# A nanobody against the strand edge of an LSM domain protein

An alanine sits in a β-strand of this LSM domain protein from Bacillales, with its backbone available for hydrogen bonding. Hydrophobic side chains surround it, and acidic ones lie just beyond. Here a nanobody was modelled against that surface, and all the structures and binding effects below came from prediction, with nothing measured at the bench.

Target sequence: MGLWKYVQKRVQIVFNDGTVLEGFVHDYIDQEDTDFDYDEIIFTPDGGNMIAVGEDEIKQIHSI

Starting nanobody: QVQLVETGGGLVQAGGSLRLSCAASGRPISLYAMAWFRQAPGTEREFVALITTDGSTEYADSVKGRFVISRDNDKNMAYLQMNSLKSEDTAIYYCGAASERSIDGLLKASGYRYWGQGTQVTVSS

A model of the two together, with the target as the first chain:
């Protein structure tokens, strides 16, 4: 889903479990080059702490 | 990748205490919610406790007032202090890590992406 394009943007993330969070994407980690896991983003949800979110946990993501 | 390793399990008499440790490597646990689940033979993994990135905690009703979850982000460790142990606490205890989101999603084992191998806790009378 091209997570690298959201770096430094506000997004809405819909998780596979239906949870919806809005916040800021700080960085992108391409895991296929190092250990063949899914890509990840470093993301701060509004009112929360910085977390890692894996591509495999995301149902939808878009800029807001 | 996050690797999790539990230690501190063992045999203990009812009414006793144990402290479980979960050593993490690969990434800082500051990026994750951390939890303990347990599994007795013939059952599914049961939620025990979770601790959010900001230190807020949730507990299963069966362990409230007896167990305490904590985290030490500087050491990349999570812990479960278990007091007033009962025979029904006998299980394999697993440490889990997840992307932090709604608490409801984190009360289920399916909400956790990374797991340790488990450590056995056996409570004898």
């Amino acid at each position: 889903m091209g997570l690298w394009k959201y770096v430094q943007k506000r997004v809405q993330i819909v998780f596979n479990d239906g949870t919806v969070l809005e916040g800021f994407v700080h960085d992108y980690i391409d895991q296929e080059d190092t250990d063949f896991d899914y890509d990840e983003i470093i993301f701060t949800p509004d009112g929360g702490n910085m977390i890692a979110v894996g591509e495999d946990e995301i149902k939808q993501i878009h800029s807001i | 990748q996050v690797q999790l390793v539990e230690t501190g399990g063992g045999l203990v008499q009812a009414g006793g205490s144990l402290r479980l440790s979960c050593a993490a490597s690969g990434r800082p646990i500051s990026l994750y919610a951390m939890a303990w689940f347990r599994q007795a033979p013939g059952t599914e993994r049961e939620f025990v406790a979770l601790i959010t990135t900001d230190g807020s905690t949730e507990y299963a009703d069966s362990v409230k007032g007896r167990f305490v979850i904590s985290r030490d982000n500087d050491k990349n460790m999570a812990y479960l202090q278990m007091n007033s142990l009962k025979s029904e606490d006998t299980a394999i205890y697993y440490c889990g890590a997840a992307s932090e989101r709604s608490i409801d999603g984190l009360l289920k084992a399916s909400g956790y992406r990374y797991w340790g191998q488990g450590t056995q806790v056996t409570v004898s009378s």

Numbering is sequential along each chain, with no antibody scheme applied. At the start, binder Leu31 in CDR1 lay against target Met50, Ile51 and that alanine, Ala52, pairing with its backbone. Binder Arg27, Arg101 and Arg113 formed salt bridges to the surrounding acids. Each mutant was compared with the parent, meaning the best design up to that point. All swaps were in the binder.

## Mutant 1

Ser30→Asn with Leu31→Arg was predicted to be harmful. In this CDR1 pair, Ser30 had only grazed target Met50, whereas Leu31 had covered the hydrophobic strand. The mutant could not be placed confidently. A charge on that greasy surface may have been costly, though the swaps were not separated.

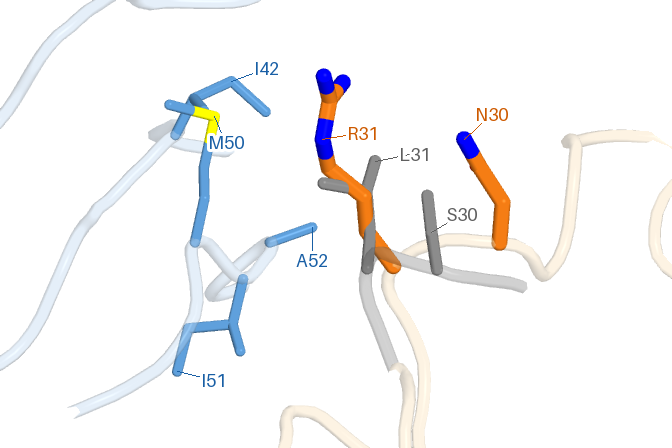
Leu31→Arg and Ser30→Asn near target Ile42, Met50, Ile51 and Ala52, with old side chains gray, new ones orange and target residues blue. These views use one predicted model apiece and draw its polar contacts as dashes; only those that persist from model to model count as bonds in the text.

## Mutant 2

Tyr32→Pro, Ser99→Asn and Arg101→Asn together came out behind in the prediction. Tyr32 had rested on target Ala52, and in CDR3, Ser99 had hydrogen-bonded to the Ala52 backbone and Glu57 while Arg101 bridged Asp17 and Glu57. No reliable pose emerged, perhaps because an aromatic ring and a complementary charge went at once.

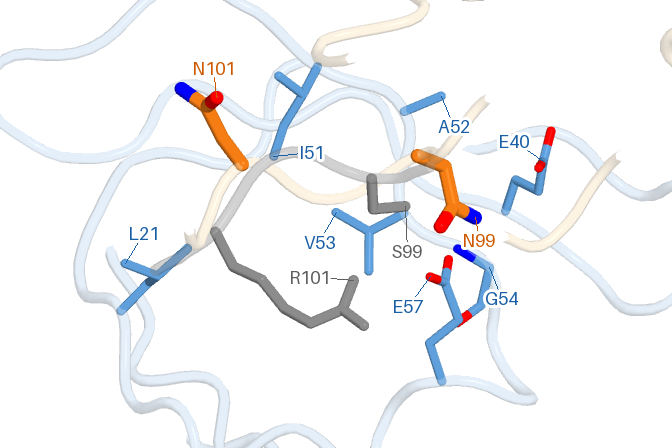
Ser99→Asn and Arg101→Asn, laid onto the parent's pose, near target Glu40, Ala52 and Glu57.

## Mutant 3

The prediction put Arg27→Tyr plus Ser99→Ile behind the parent. Tyrosine could not reproduce the salt bridge from Arg27 to target Glu40, and isoleucine lacked the hydroxyl that Ser99 had offered the Ala52 backbone and Glu57. With the pose uncertain, neither swap could be singled out.

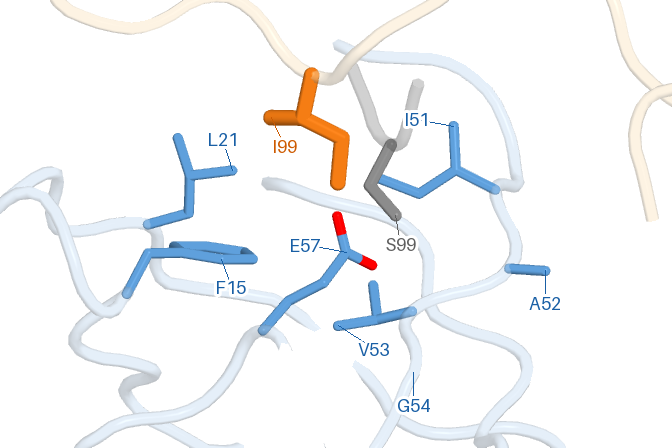
Ser99→Ile beside target Ala52, Val53, Gly54 and Glu57.

## Mutant 4

Arg27→His and Gly105→Arg were predicted to be helpful, and this mutant became the parent. Position 27 traded its salt bridge with target Glu40 for packing against Ile29. In CDR3, Gly105 had merely brushed target Asp17, but arginine reached the helical acids Asp56 and Glu57 and paired with them. That charge match was a plausible source of the gain, although His27 may have contributed.

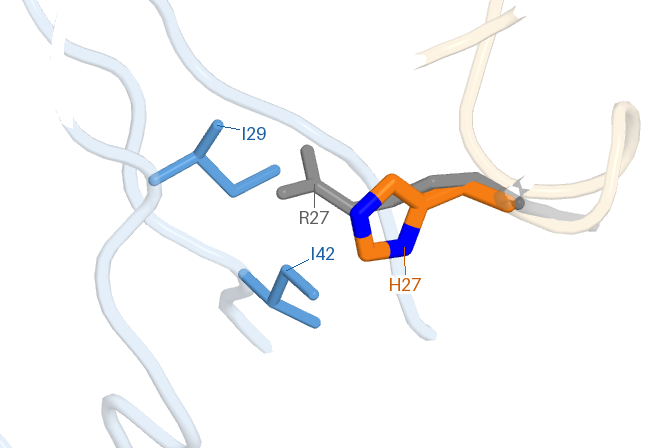
Arg27→His near target Ile29 and Ile42, with the old binder laid onto the new pose.

## Mutant 5

Leu31→Ser combined with Tyr112→Trp came out far behind in the prediction. Leu31 had been nestled against target Ile42, Met50 and Ile51, while Tyr112 in CDR3 had scarcely met Phe36. The mutant had no dependable pose. A small polar serine probably covered the hydrophobic patch poorly, but the larger ring at 112 could also have interfered.

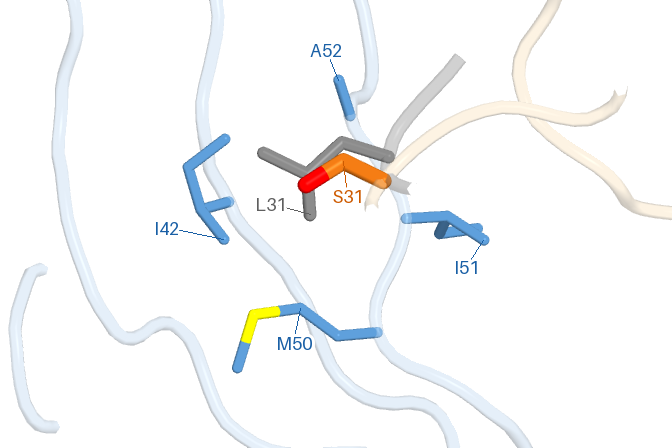
Leu31→Ser beside target Ile42, Met50, Ile51 and Ala52.

## Mutant 6

Leu31→Pro and Glu100→Tyr came out far ahead in the prediction and were carried forward. Pro31 kept leucine's hydrophobic partners, added packing on target Ala52 and preserved the backbone hydrogen bond. Glu100 had made only glancing contact, whereas Tyr100 lay against target Phe15 and Ile51 and formed its own backbone bond to Ala52. Binder His27 also reached target Ile42.

CDR1 and CDR3 now both held the strand's main chain. Proline may have stiffened its loop, and tyrosine replaced an acid facing an acidic target with a ring suited to nonpolar neighbours. Their shares of the gain could not be separated.

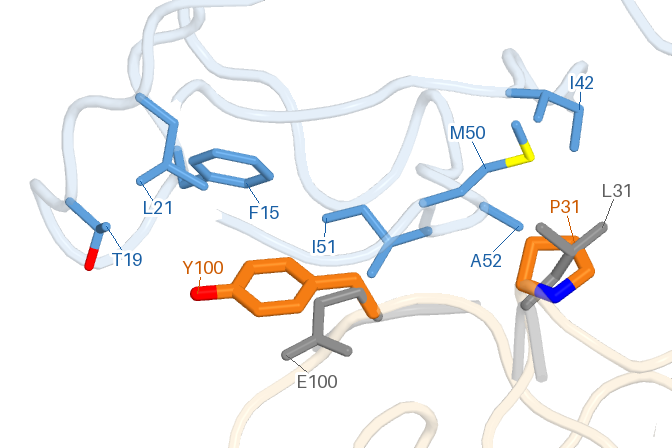
Leu31→Pro and Glu100→Tyr among target Phe15, Ile42, Met50, Ile51 and Ala52.

## Mutant 7

Tyr100→Arg with Tyr114→Ser was predicted to be harmful. Arg100 retained tyrosine's contacts and added salt bridges to target Asp17 and Glu57, plus a hydrogen bond to Thr19. At the end of CDR3, however, Ser114 lost the hydrogen bonds Tyr114 had made to target Gln31 and Glu40, and binder His27 left Ile29 and Ile42. Those losses apparently outweighed the new charge pairs.

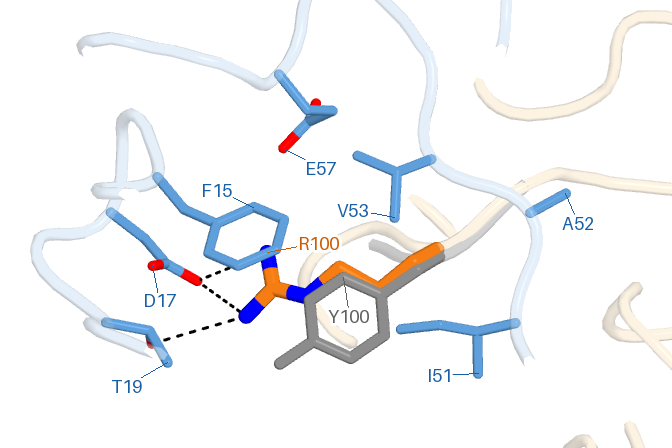
Tyr100→Arg near target Phe15, Asp17, Thr19, Ile51 and Glu57.

## Mutant 8

Pro31→Arg, Tyr100→Trp and Arg101→Met were predicted to be very harmful. Arg31 kept the backbone bond but lost target Met50, and Trp100 extended the ring's contacts to Val53 and Glu57. Met101 still touched Glu57 but could not replace the salt bridges Arg101 had by then formed with Asp56 and Glu57. The extra aromatic surface seemed unable to offset these changes.

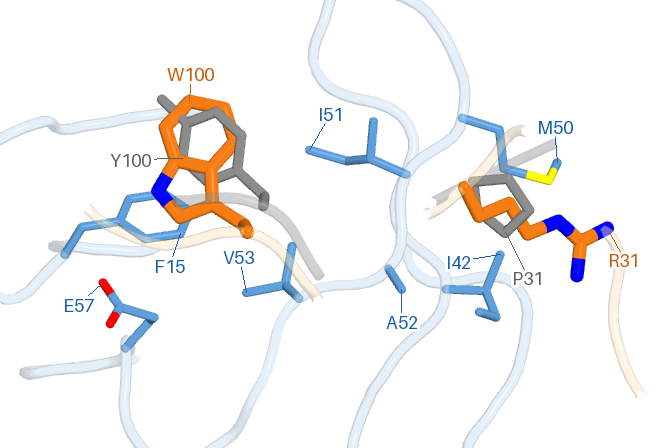
Tyr100→Trp and Pro31→Arg near target Phe15, Met50, Ile51, Val53 and Glu57.

## Mutant 9

The pair Tyr32→Arg and Tyr100→Trp fell far behind in the prediction. Arg32 turned a hydrogen bond with target Glu40 into a salt bridge and stayed on Ala52. This time Trp100 touched only Glu57, giving up Phe15, Ile51 and the backbone bond to Ala52. Since tryptophan had kept those contacts in mutant 8, its fit probably depended on neighbouring residues.

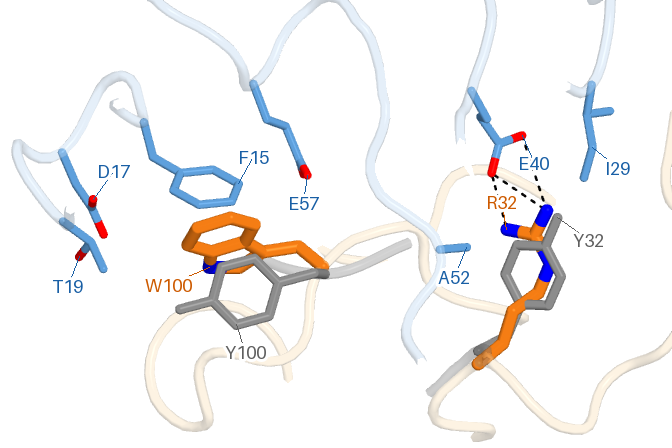
Tyr100→Trp and Tyr32→Arg near target Phe15, Glu40, Ala52 and Glu57.

## Mutant 10

Together, His27→Phe, Pro31→Met and Tyr114→Leu were predicted to do considerable harm. Phe27 found no lasting partner in place of target Ile29 and Ile42, and Met31 kept the backbone bond but no longer packed on Ala52. Leu114 lay on target Phe36, lacking a hydroxyl for Gln31 and Glu40, and binder Arg113 lost its Glu40 salt bridge too. Nonpolar side chains seemed a poor exchange for this polar network.

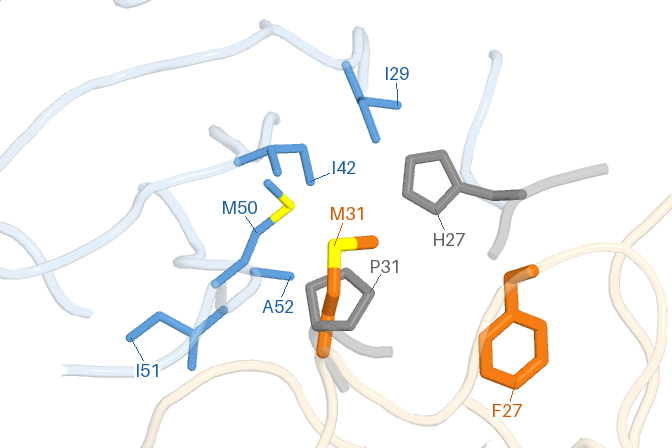
Pro31→Met and His27→Phe near target Ile29, Ile42, Met50, Ile51 and Ala52.

## Mutant 11

Pro31→Leu with Arg101→Tyr came out well behind in the prediction. Leu31 made the same contacts as proline. Tyr101 settled against target Phe15, Thr19 and Glu57, sacrificing the salt bridges to Asp56 and Glu57, and the pose shifted. New hydrogen bonds from binder Ser99 and Ser102 apparently did not make up for the missing charge or the loss of proline's rigidity.

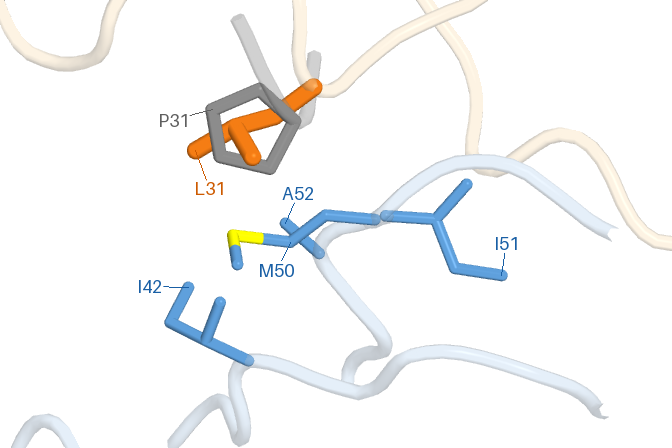
Pro31→Leu beside target Ile42, Met50, Ile51 and Ala52.

## Mutant 12

Ser30→Asp, Pro31→Ala and Tyr32→Lys were predicted to be severely harmful. This rewrite of CDR1 shrank the side chain covering target Ile42, Met50 and Ile51, removed the tyrosine touching Glu40 and Ala52, and added an acid near an acidic protein. Any of these might have mattered, but no trustworthy pose was available to inspect.

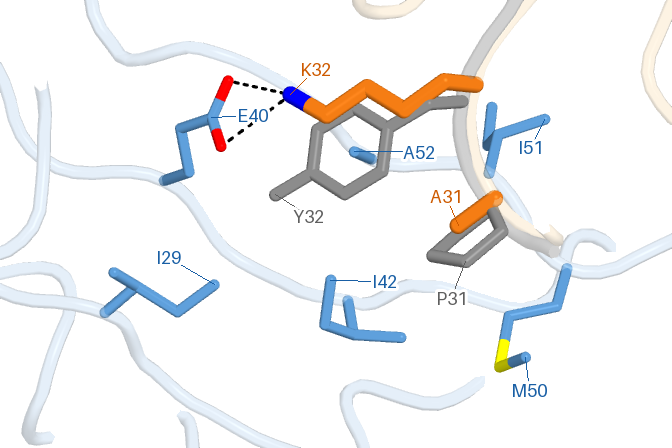
Pro31→Ala and Tyr32→Lys near target Glu40, Ile42, Met50, Ile51 and Ala52.

## Mutant 13

The prediction left Asp54→Leu, Arg113→Leu and Tyr114→Ser far behind. Arg113 had engaged the target loop at Gln31, Phe36 and Tyr38 and bridged Glu40, with Tyr114 bonding alongside. Neither replacement held a stable contact. The nanobody adopted a different pose, in which CDR2 position 54, formerly just beside target Asn49, touched Asp17. The end of CDR3 may therefore have helped set the orientation.

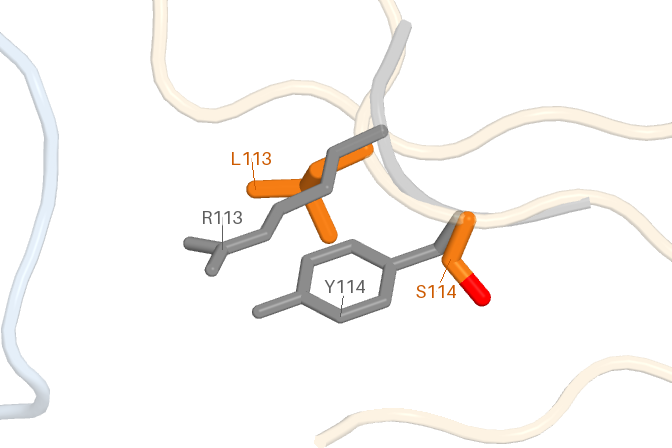
Arg113→Leu and Tyr114→Ser, with the old binder laid onto the new pose and no target residue near enough to draw.

## Mutant 14

His27→Arg plus Arg101→Tyr was predicted to be highly harmful. Arg27 stayed on target Ile29 but lost Ile42. Tyr101 hydrogen-bonded to Asp56 and packed on Glu57, a neutral substitute for arginine's salt bridges. As in mutants 8 and 11, a steep decline accompanied removal of this positive charge, though always alongside other swaps.

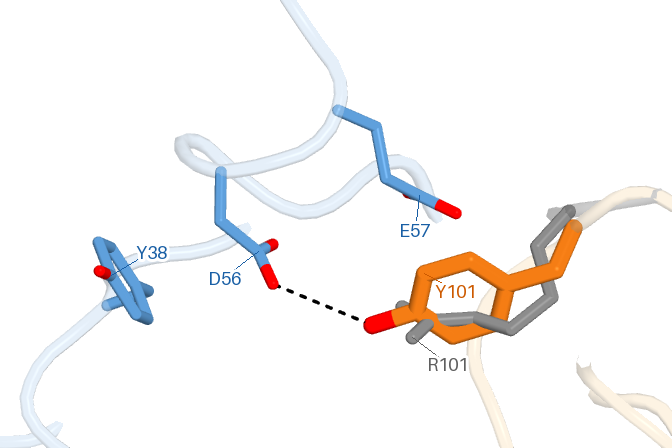
Arg101→Tyr near target Tyr38, Asp56 and Glu57.

## Mutant 15

His27→Arg, Ser30→Thr and Ser99→Thr came out ahead in the prediction, giving a new parent. Arg27 again touched only target Ile29, and Thr30, like serine, hardly reached Met50. Ser99 had packed on Ala52 and Val53, while Thr99 sat against Glu40, Ala52 and Gly54. Its extra methyl may have improved the fit, even though binder Arg105 lost its bridge to Asp56. The success of a mutant containing Arg27 also pointed toward Tyr101 as the problem in mutant 14.

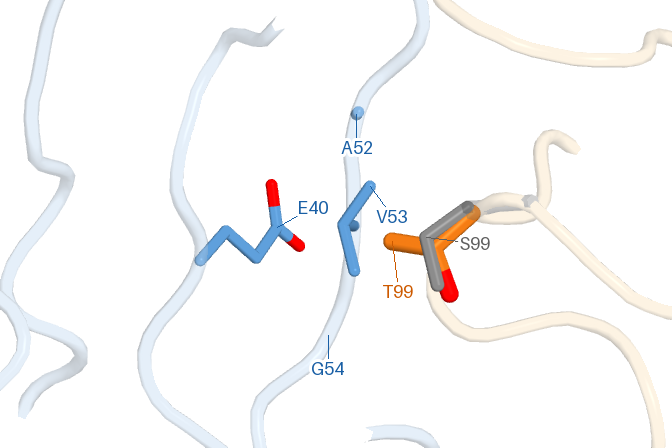
Ser99→Thr among target Glu40, Ala52, Val53 and Gly54.

## Mutant 16

Arg101→Tyr and Arg113→Val were predicted to be harmful. Tyr101 only skimmed target Glu57, where arginine had bridged it and Asp56. Val113 packed on Tyr38 in place of the parent's salt bridge to Asp37. Binder Thr99 gained a hydrogen bond to Glu57, but that was presumably too little for the loss of positive charge on both flanks.

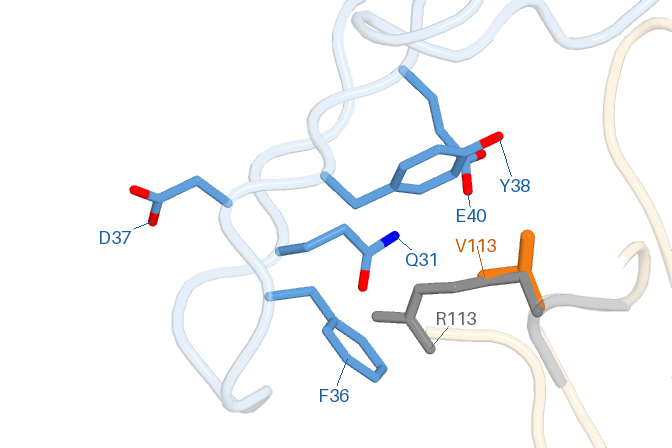
Arg113→Val near target Phe36, Asp37 and Tyr38.

## Mutant 17

Pro31→Leu and Thr99→Ser, each restoring a starting residue, came out far behind in the prediction. Leu31 kept its backbone bond to target Ala52 but lost the packing there. Ser99 left Glu40, touched Val53 and hydrogen-bonded to the Gly54 backbone, while binder Arg105 regained Asp56. These modest changes did not explain so large a drop, although greater loop flexibility may have contributed.

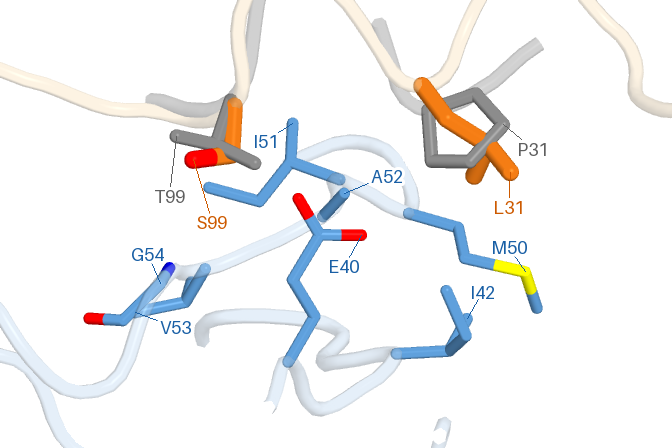
Pro31→Leu and Thr99→Ser near target Glu40, Ile42, Ala52, Val53 and Gly54.

## What this target wants from a binder

Mutant 15 was the best design overall, far ahead of the start in the prediction and with a confidently modelled interface. It carried Ser30→Thr, Leu31→Pro, Ser99→Thr, Glu100→Tyr and Gly105→Arg, with position 27 back at arginine.

Final nanobody: QVQLVETGGGLVQAGGSLRLSCAASGRPITPYAMAWFRQAPGTEREFVALITTDGSTEYADSVKGRFVISRDNDKNMAYLQMNSLKSEDTAIYYCGAATYRSIDRLLKASGYRYWGQGTQVTVSS

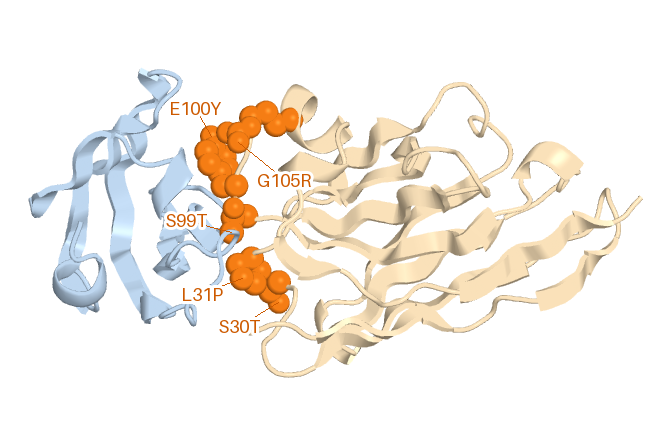
The whole final complex, with the target pale blue, the binder pale orange and side chains that differ from the start as orange spheres.

The predictions favored a binder that held the backbone of target Ala52 from both CDR1 and CDR3. They preferred a compact, nonpolar proline at binder position 31, against target Ile42, Met50 and Ile51, and a tyrosine at 100, against Phe15 and Ile51. Between them, a small threonine at 99 fitted beside target Ala52 and Gly54.

Around that core, the predictions favored positive charges and hydrogen-bond donors. Binder Arg101 and Arg105 served the target's Asp56–Glu57 patch, Arg113 paired with Asp37, and Tyr32 and Tyr114 offered hydroxyls to Glu40, with Tyr114 also reaching Gln31. Position 27, against target Ile29, accommodated histidine or arginine.

The changes to avoid, on these predictions, were replacing Pro31, neutralizing Arg101 or Arg113, removing Tyr32 or Tyr114, and putting tryptophan at 100. Every mutant combined swaps, so these preferences were inferred from groups, and added contacts did not by themselves mean better predicted binding.